# A nanobody against a diguanylate cyclase domain

The surface covered by the binder consisted of two helical stretches and a neighboring loop, and carried both aliphatic and charged side chains. It belonged to the target, a diguanylate cyclase domain-containing protein from Gammaproteobacteria. The binder was a nanobody (VHH).

Target sequence: AHDSLTGLPNRVTFNELLDQSIKLARRDQSKCAVLFIDLDRFKIINDSLGHAAGDLLLVETSRRLRACLAESDVVARFGGDEFVVILN

Starting nanobody sequence: QVQLVETGGGLVQAGGSLRLSCAASGNIFSIILMGWFRQAPGKQRELVAAILIGGITSYADSVKGRFTISRDNTKGSVYLQMNSLKPEDTAVYYCAAVSITGITDFDDYWGRGTQVTVSS

Structure prediction before any mutation:
Amino acid sequence: AHDSLTGLPNRVTFNELLDQSIKLARRDQSKCAVLFIDLDRFKIINDSLGHAAGDLLLVETSRRLRACLAESDVVARFGGDEFVVILN
Amino acid sequence: QVQLVETGGGLVQAGGSLRLSCAASGNIFSIILMGWFRQAPGKQRELVAAILIGGITSYADSVKGRFTISRDNTKGSVYLQMNSLKPEDTAVYYCAAVSITGITDFDDYWGRGTQVTVSS
């Protein structure tokens, strides 16, 4: 299942992908990392500009996060301004 | 800091057109969204139209098909073409911009506004 606004994996899909990353890391004797990301001042900006503008900012943020990561890495949105990343 | 200056407001008869301009100056390289908001007396400020740096736009339902937002990458400007104006469009129109530093730090900036008055 995916987040409808950004197209990123949701919490459920993220948990499945994390389980797979941990299993592969154990098999390959390697490591993975999880990063939790909150957007600074998003609530204030969303209150000031409204939800439609806030949604555009979330879409652009998701694009920028994905662009910073390798194909094997995962970015997900849990809701609101919360994003989570798996670095493999 | 970013400074925003609106021009193009004025008095126009219903059915007419106006073009609003907004010029950004200062540290404009971090701007990811620009837009137009309006506030009529006794009402809350509302989004009219917004445009992301990549060109994706959003419009209020009340202006779809009549208003067009655009931007000029070479000038750092955003424009609002307002056609088929109605008395209900009468408001102070504000330019706004959102900047991002890094991936997570948003700031917003607002112009002083320009009056648009549509007579019937």
């Amino acid at each position: 299942a995916h987040d409808s606004l950004t197209g990123l994996p949701n919490r459920v899909t993220f948990n499945e992908l994390l389980d797979q990353s941990i299993k592969l890391a154990r098999r390959d004797q390697s490591k993975c990392a999880v990063l939790f990301i909150d957007l600074d001042r998003f609530k204030i900006i969303n209150d000031s500009l409204g939800h439609a503008a806030g949604d555009l900012l979330l879409v652009e943020t998701s694009r920028r996060l994905r662009a910073c990561l390798a194909e094997s890495d995962v970015v997900a949105r849990f809701g609101g301004d919360e994003f989570v990343v798996i670095l493999n | 800091q970013v400074q925003l200056v609106e021009t193009g407001g004025g008095l126009v008869q219903a059915g007419g057109s106006l073009r609003l301009s907004c010029a950004a100056s200062g540290n404009i390289f971090s701007i990811i969204l620009m837009g137009w908001f309006r506030q009529a007396p006794g009402k809350q400020r509302e989004l009219v139209a917004a445009i992301l740096i990549g060109g994706i736009t959003s419009y209020a339902d009340s202006v779809k098909g009549r208003f067009t937002i655009s931007r000029d990458n070479t000038k750092g400007s955003v424009y609002l073409q307002m056609n088929s104006l109605k008395p209900e469009d009468t408001a102070v129109y504000y330019c706004a911009a959102v900047s991002i530093t890094g991936i997570t730090d948003f700031d917003d900036y607002w112009g002083r506004g320009t009056q648009v008055t549509v007579s019937s």

All structures and binding outcomes reported here were computed, not measured. Residues were numbered sequentially along each chain, rather than by an antibody scheme. Every mutation was made in the nanobody, and each mutant was compared with the baseline, the best design up to that point.

## 1. I to W at position 32

The variant with I to W at position 32, in CDR1, was predicted to bind far less strongly. The isoleucine had packed against target L57 and E60, whereas the tryptophan mutant could not be placed reliably on the target. The large, rigid indole may not have fitted against this helix. The starting design remained the baseline.

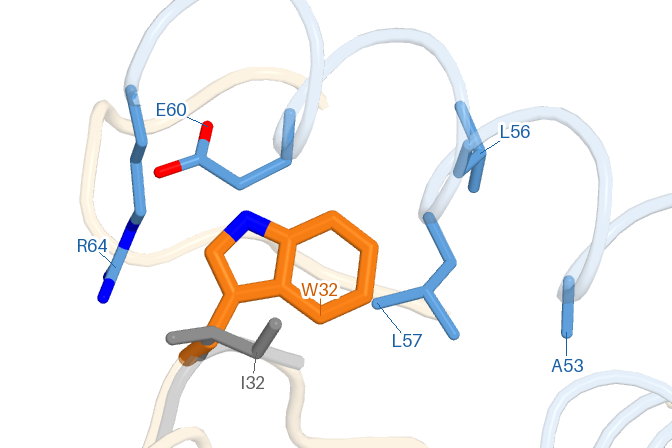
I to W at position 32 is shown near target L57 and E60, with the old side chain gray, the new one orange and target residues blue. Throughout, dashed lines are the polar contacts of just the one model drawn; some don't hold up in repeat predictions, and the text doesn't count them.

## 2. L to W at position 52

The predicted effect on affinity of L to W at position 52, in CDR2, was strongly detrimental. The leucine had rested on target L56 and E60, and with tryptophan no dependable binding arrangement emerged. Since both residues are hydrophobic, size or shape was the likely difficulty. The leucine was kept.

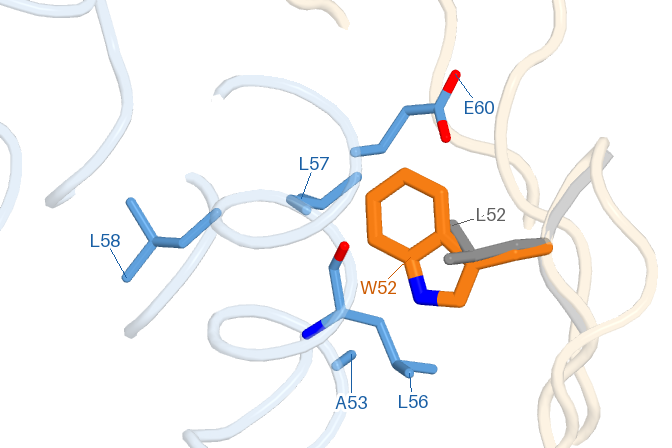
L to W at position 52 is shown near target L56 and E60, with the mutant laid onto the earlier design's pose.

## 3. F to E at position 106

Our model estimated that F to E at position 106, in CDR3, greatly diminished binding. The phenylalanine had packed against target L39, F42 and I45, with a backbone hydrogen bond to R41. The mutant's position on the target was uncertain. Burying a carboxylate among nonpolar side chains is costly, which plausibly explained the result. The mutation was dropped.

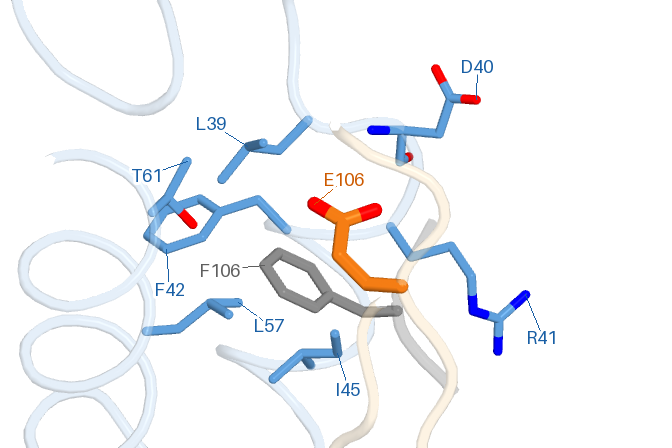
F to E at position 106 is shown with target L39, R41, F42 and I45.

## 4. I to P at position 53, G to T at position 54 and I to L at position 103

Together, I to P at position 53 and G to T at position 54, in CDR2, and I to L at position 103, in CDR3, were predicted to favor binding. The proline packed against target E60, which the isoleucine had only grazed. The threonine reached target R63, where glycine had made no lasting contact, and residue 103 moved from target L65 to C68. Binder L33 also gained target A53, while binder D108 lost its hydrogen bond to S48.

Closer CDR2 packing, perhaps with a loop stiffened by proline, could have helped, but no mutation could be credited individually. This mutant became the baseline.

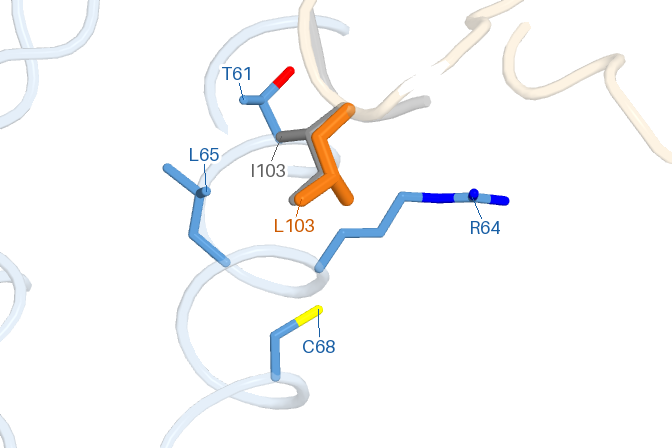
I to L at position 103 is shown with target R64, L65 and C68.

## 5. I to M at position 32, L to N at position 52 and D to H at position 105

The variant combining I to M at position 32, L to N at position 52 and D to H at position 105 was predicted to bind less strongly. The methionine kept target L57 and E60 and added T61 and R64. In CDR3, the histidine replaced a like-charge approach to target D40 with a hydrogen bond, and packed against D40 and R41. The asparagine, however, only brushed target L56, V59 and E60, where leucine had packed.

Elsewhere, binder F29 and I31 gained backbone hydrogen bonds to target R64, binder I56 replaced S58 against target L56, and binder R45 lost its hydrogen bond to the target S48 backbone. Lost nonpolar packing at position 52 may have outweighed the gains, although it was not tested alone. None of these mutations was retained.

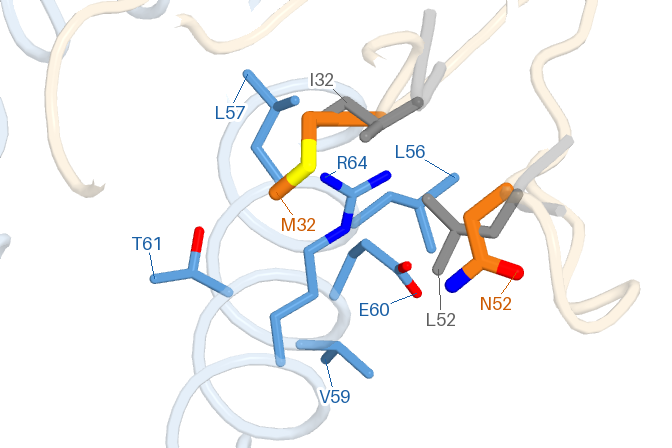
I to M at position 32 and L to N at position 52 are shown with target L56, L57, V59, E60 and R64.

## 6. P to Y at position 53

For P to Y at position 53, the expected effect on affinity was detrimental. The proline had simply packed against target E60. The tyrosine hydrogen-bonded to E60, R63 and R64 and packed against E60 and R64, and binder D108 regained its bond to S48. However, binder I32, L33 and T54 lost their packing on target E60, A53 and R63, respectively. Exposed hydrogen bonds compete with water and may not have repaid those losses. The proline stayed.

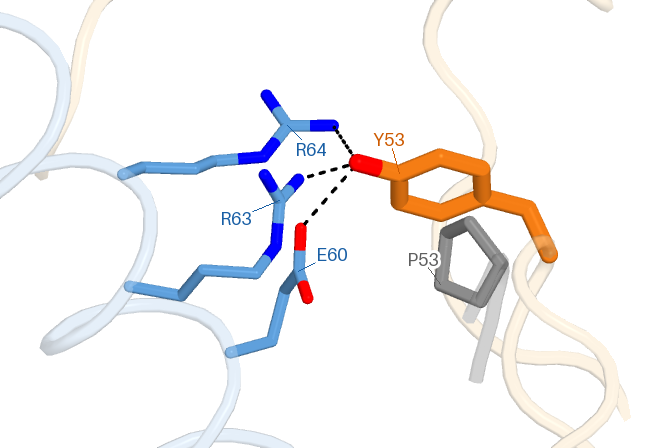
P to Y at position 53 is shown with target E60, R63 and R64.

## 7. L to R at position 52

Our model estimated that L to R at position 52 sharply diminished binding. The leucine had covered target L56, V59 and E60. Arginine could in principle have paired with E60, but the mutant gave no credible complex. Together with the tryptophan and asparagine mutants, this suggested a need for a medium-sized nonpolar side chain. The baseline was unchanged.

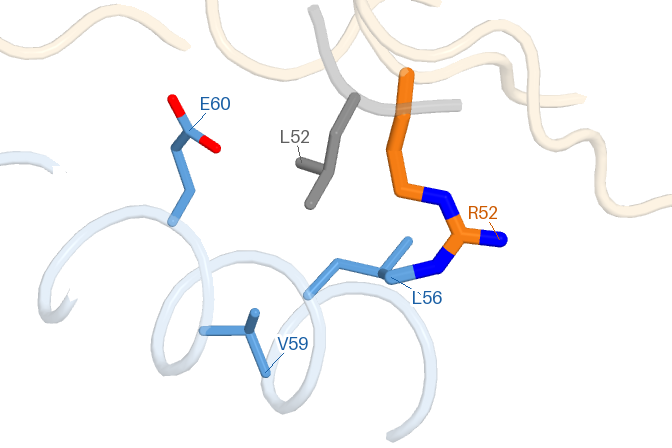
L to R at position 52 is shown with target L56, V59 and E60.

## 8. D to Y at position 107

Within CDR3, D to Y at position 107 had an essentially neutral influence on predicted binding. A salt bridge with target R41 gave way to packing against the same arginine. Either the ring compensated for the lost charge pair or neither interaction contributed much. The aspartate was retained.

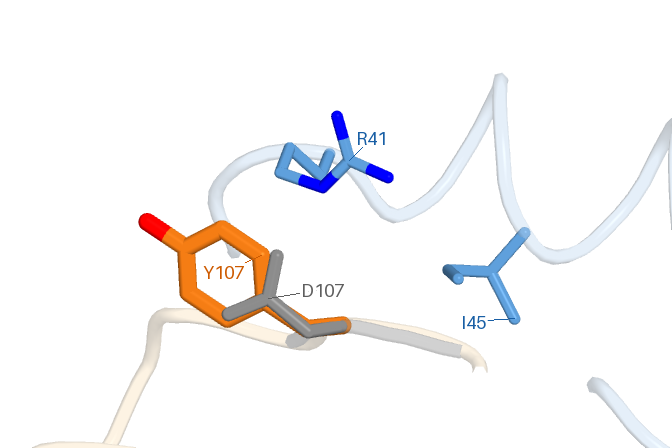
D to Y at position 107 is shown with target R41 and I45.

## 9. L to Y at position 33

The variant with L to Y at position 33, in CDR1, was expected to bind much less strongly. The leucine had packed against target A53, L56 and L57, while the tyrosine exchanged L56 for L49. Binder S58 also lost target L56, and the hydrogen bond to target S48 from binder R45 gave way to one from D108. The longer aromatic side chain appeared to fit this aliphatic patch poorly and was not adopted.

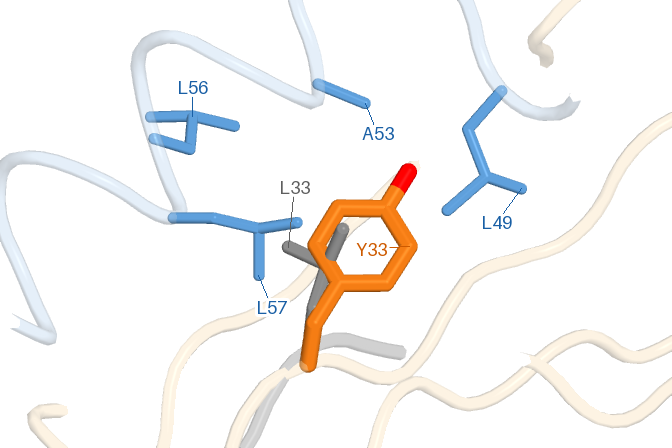
L to Y at position 33 is shown with target L49, A53, L56 and L57.

## 10. I to T at position 51

Little or no effect on affinity was expected from I to T at position 51, in CDR2. Both residues made only marginal contact with target L56, which probably explained the tolerance of a smaller, more polar side chain. Binder P53 lost its packing on target E60 without evident cost. The isoleucine remained.

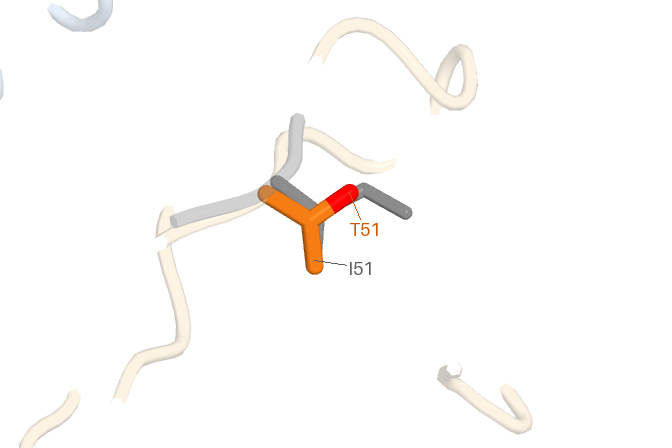
I to T at position 51 is shown, with no target residue close enough to be drawn.

## 11. D to L at position 108

Our model estimated that D to L at position 108, in CDR3, boosted binding. In the baseline, the aspartate had formed a salt bridge with target R41 while lying against L49. The leucine kept only the L49 packing. Binder L33 also lost target A53, and binder R45 lost its bond to the S48 backbone.

No new contact accounted for the gain. A likely reason was that leucine suited the nonpolar L49 better than a carboxylate, which must shed water to lie there. The mutation was carried into the baseline.

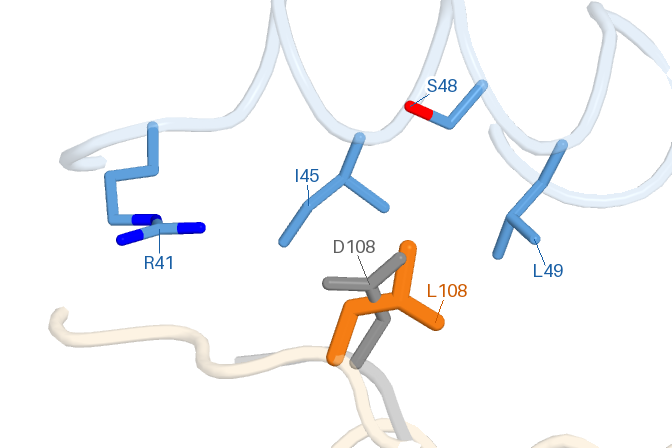
D to L at position 108 is shown with target R41, I45, S48 and L49.

## 12. T to I at position 57

In CDR2, T to I at position 57 had a roughly neutral influence on predicted binding. The threonine had skimmed target L56, and the isoleucine made no persistent contact. The added hydrophobicity apparently had nothing to pack against, and the baseline stood.

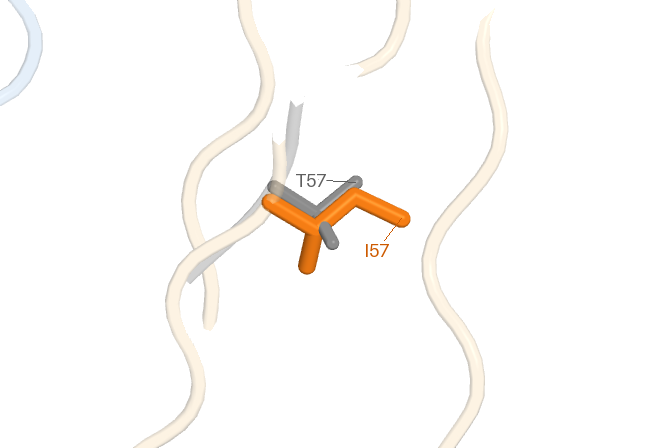
T to I at position 57 is shown, with no target residue within drawing range.

## 13. L to Y at position 33

Made on the baseline containing L108, the variant with L to Y at position 33 was predicted to bind far less strongly. The leucine had packed against target L56 and L57, whereas the tyrosine contacted L49, A53 and L57. Binder L52 and P53 lost target E60, and T54 lost R63, suggesting that the ring displaced CDR2. In both backgrounds, tyrosine gave up target L56. The leucine was again kept.

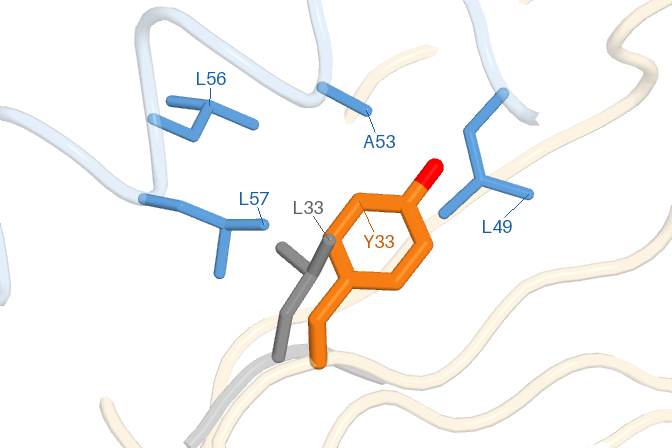
L to Y at position 33 is shown in the L108 background with target L49, A53, L56 and L57.

## 14. T to V at position 57

No appreciable effect on affinity was expected from T to V at position 57. Replacing the hydroxyl with a methyl group removed the faint contact with target L56 and added none. As with isoleucine, the position appeared peripheral to the interface. The threonine stayed.

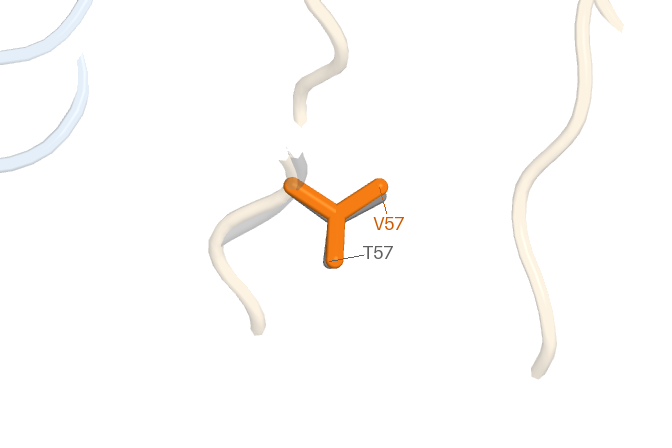
T to V at position 57 is shown, with no target residue near enough to appear.

## 15. P to Y at position 53

Our model estimated that P to Y at position 53 diminished binding in the L108 background. In place of proline's packing on target E60, tyrosine hydrogen-bonded to E60 and R63 and packed against E60 and R64. Binder L103 regained target C68, but binder I32 lost E60 and R64, and T54 lost R63. As before, the tyrosine seemed to gain its contacts at its neighbors' expense, and it was not carried forward.

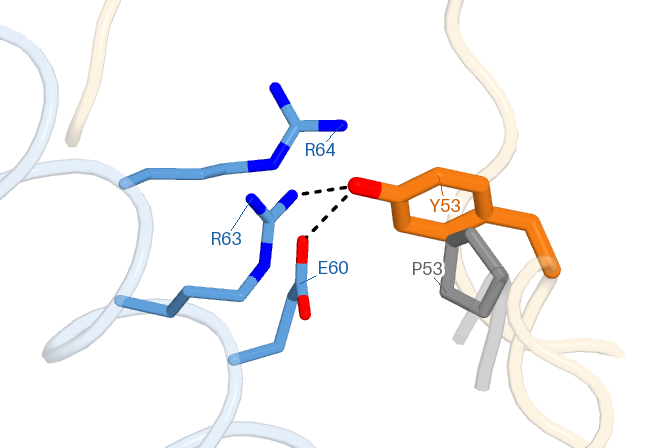
P to Y at position 53 is shown in the L108 background with target E60, R63 and R64.

## 16. F to L at position 106

Within CDR3, F to L at position 106 was predicted to favor binding. The leucine kept the packing on target L39, F42 and I45 and restored the backbone hydrogen bond to R41, which the baseline had lacked. Binder L108 also reached target I45. The smaller side chain may have let the loop settle closer. Considered alongside the glutamate mutant, this suggested that the site needed hydrophobicity but not an aromatic ring. The mutation was adopted.

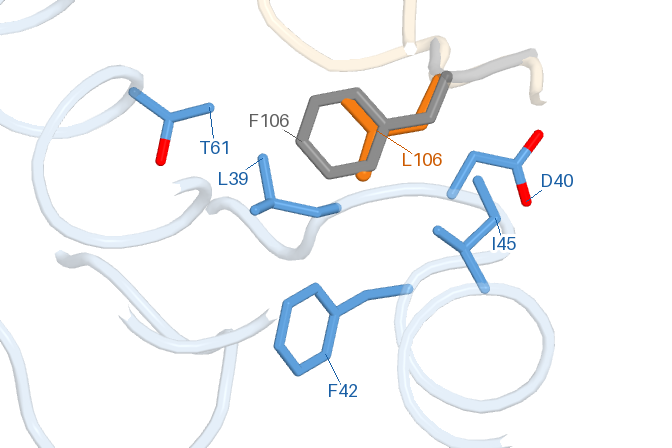
F to L at position 106 is shown with target L39, F42 and I45.

## Final design and target preferences

Mutant 16 was the best design overall. It differed from the start by P53, T54, L103, L106 and L108, was predicted to bind far better, and had a confidently modelled interface.

Final nanobody sequence: QVQLVETGGGLVQAGGSLRLSCAASGNIFSIILMGWFRQAPGKQRELVAAILPTGITSYADSVKGRFTISRDNTKGSVYLQMNSLKPEDTAVYYCAAVSITGLTDLDLYWGRGTQVTVSS

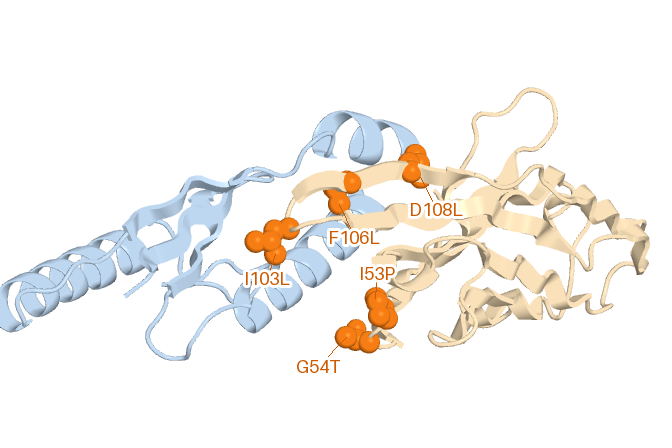
The final complex is shown with the target pale blue, the binder pale orange and side chains that differ from the start as orange spheres.

The predictions favored medium-sized aliphatic side chains at two neighboring sites. Binder I32, L33 and L52 covered the target helix around L56, L57 and E60. Binder L106 and L108 covered target L39, F42, I45 and L49, supported by V98, framework F37 and W110, and backbone hydrogen bonds from T104 to target D40 and L106 to target R41. Binder P53, T54 and L103 were favored as a set, while positions 51, 57 and 107 tolerated the substitutions tried.

The predictions argued against bulky aromatics at binder positions 32, 33, 52 and 53, and against the charged residues tried at 52, 106 and 108. Overall, they favored closely fitting nonpolar packing over additional side-chain hydrogen bonds or salt bridges.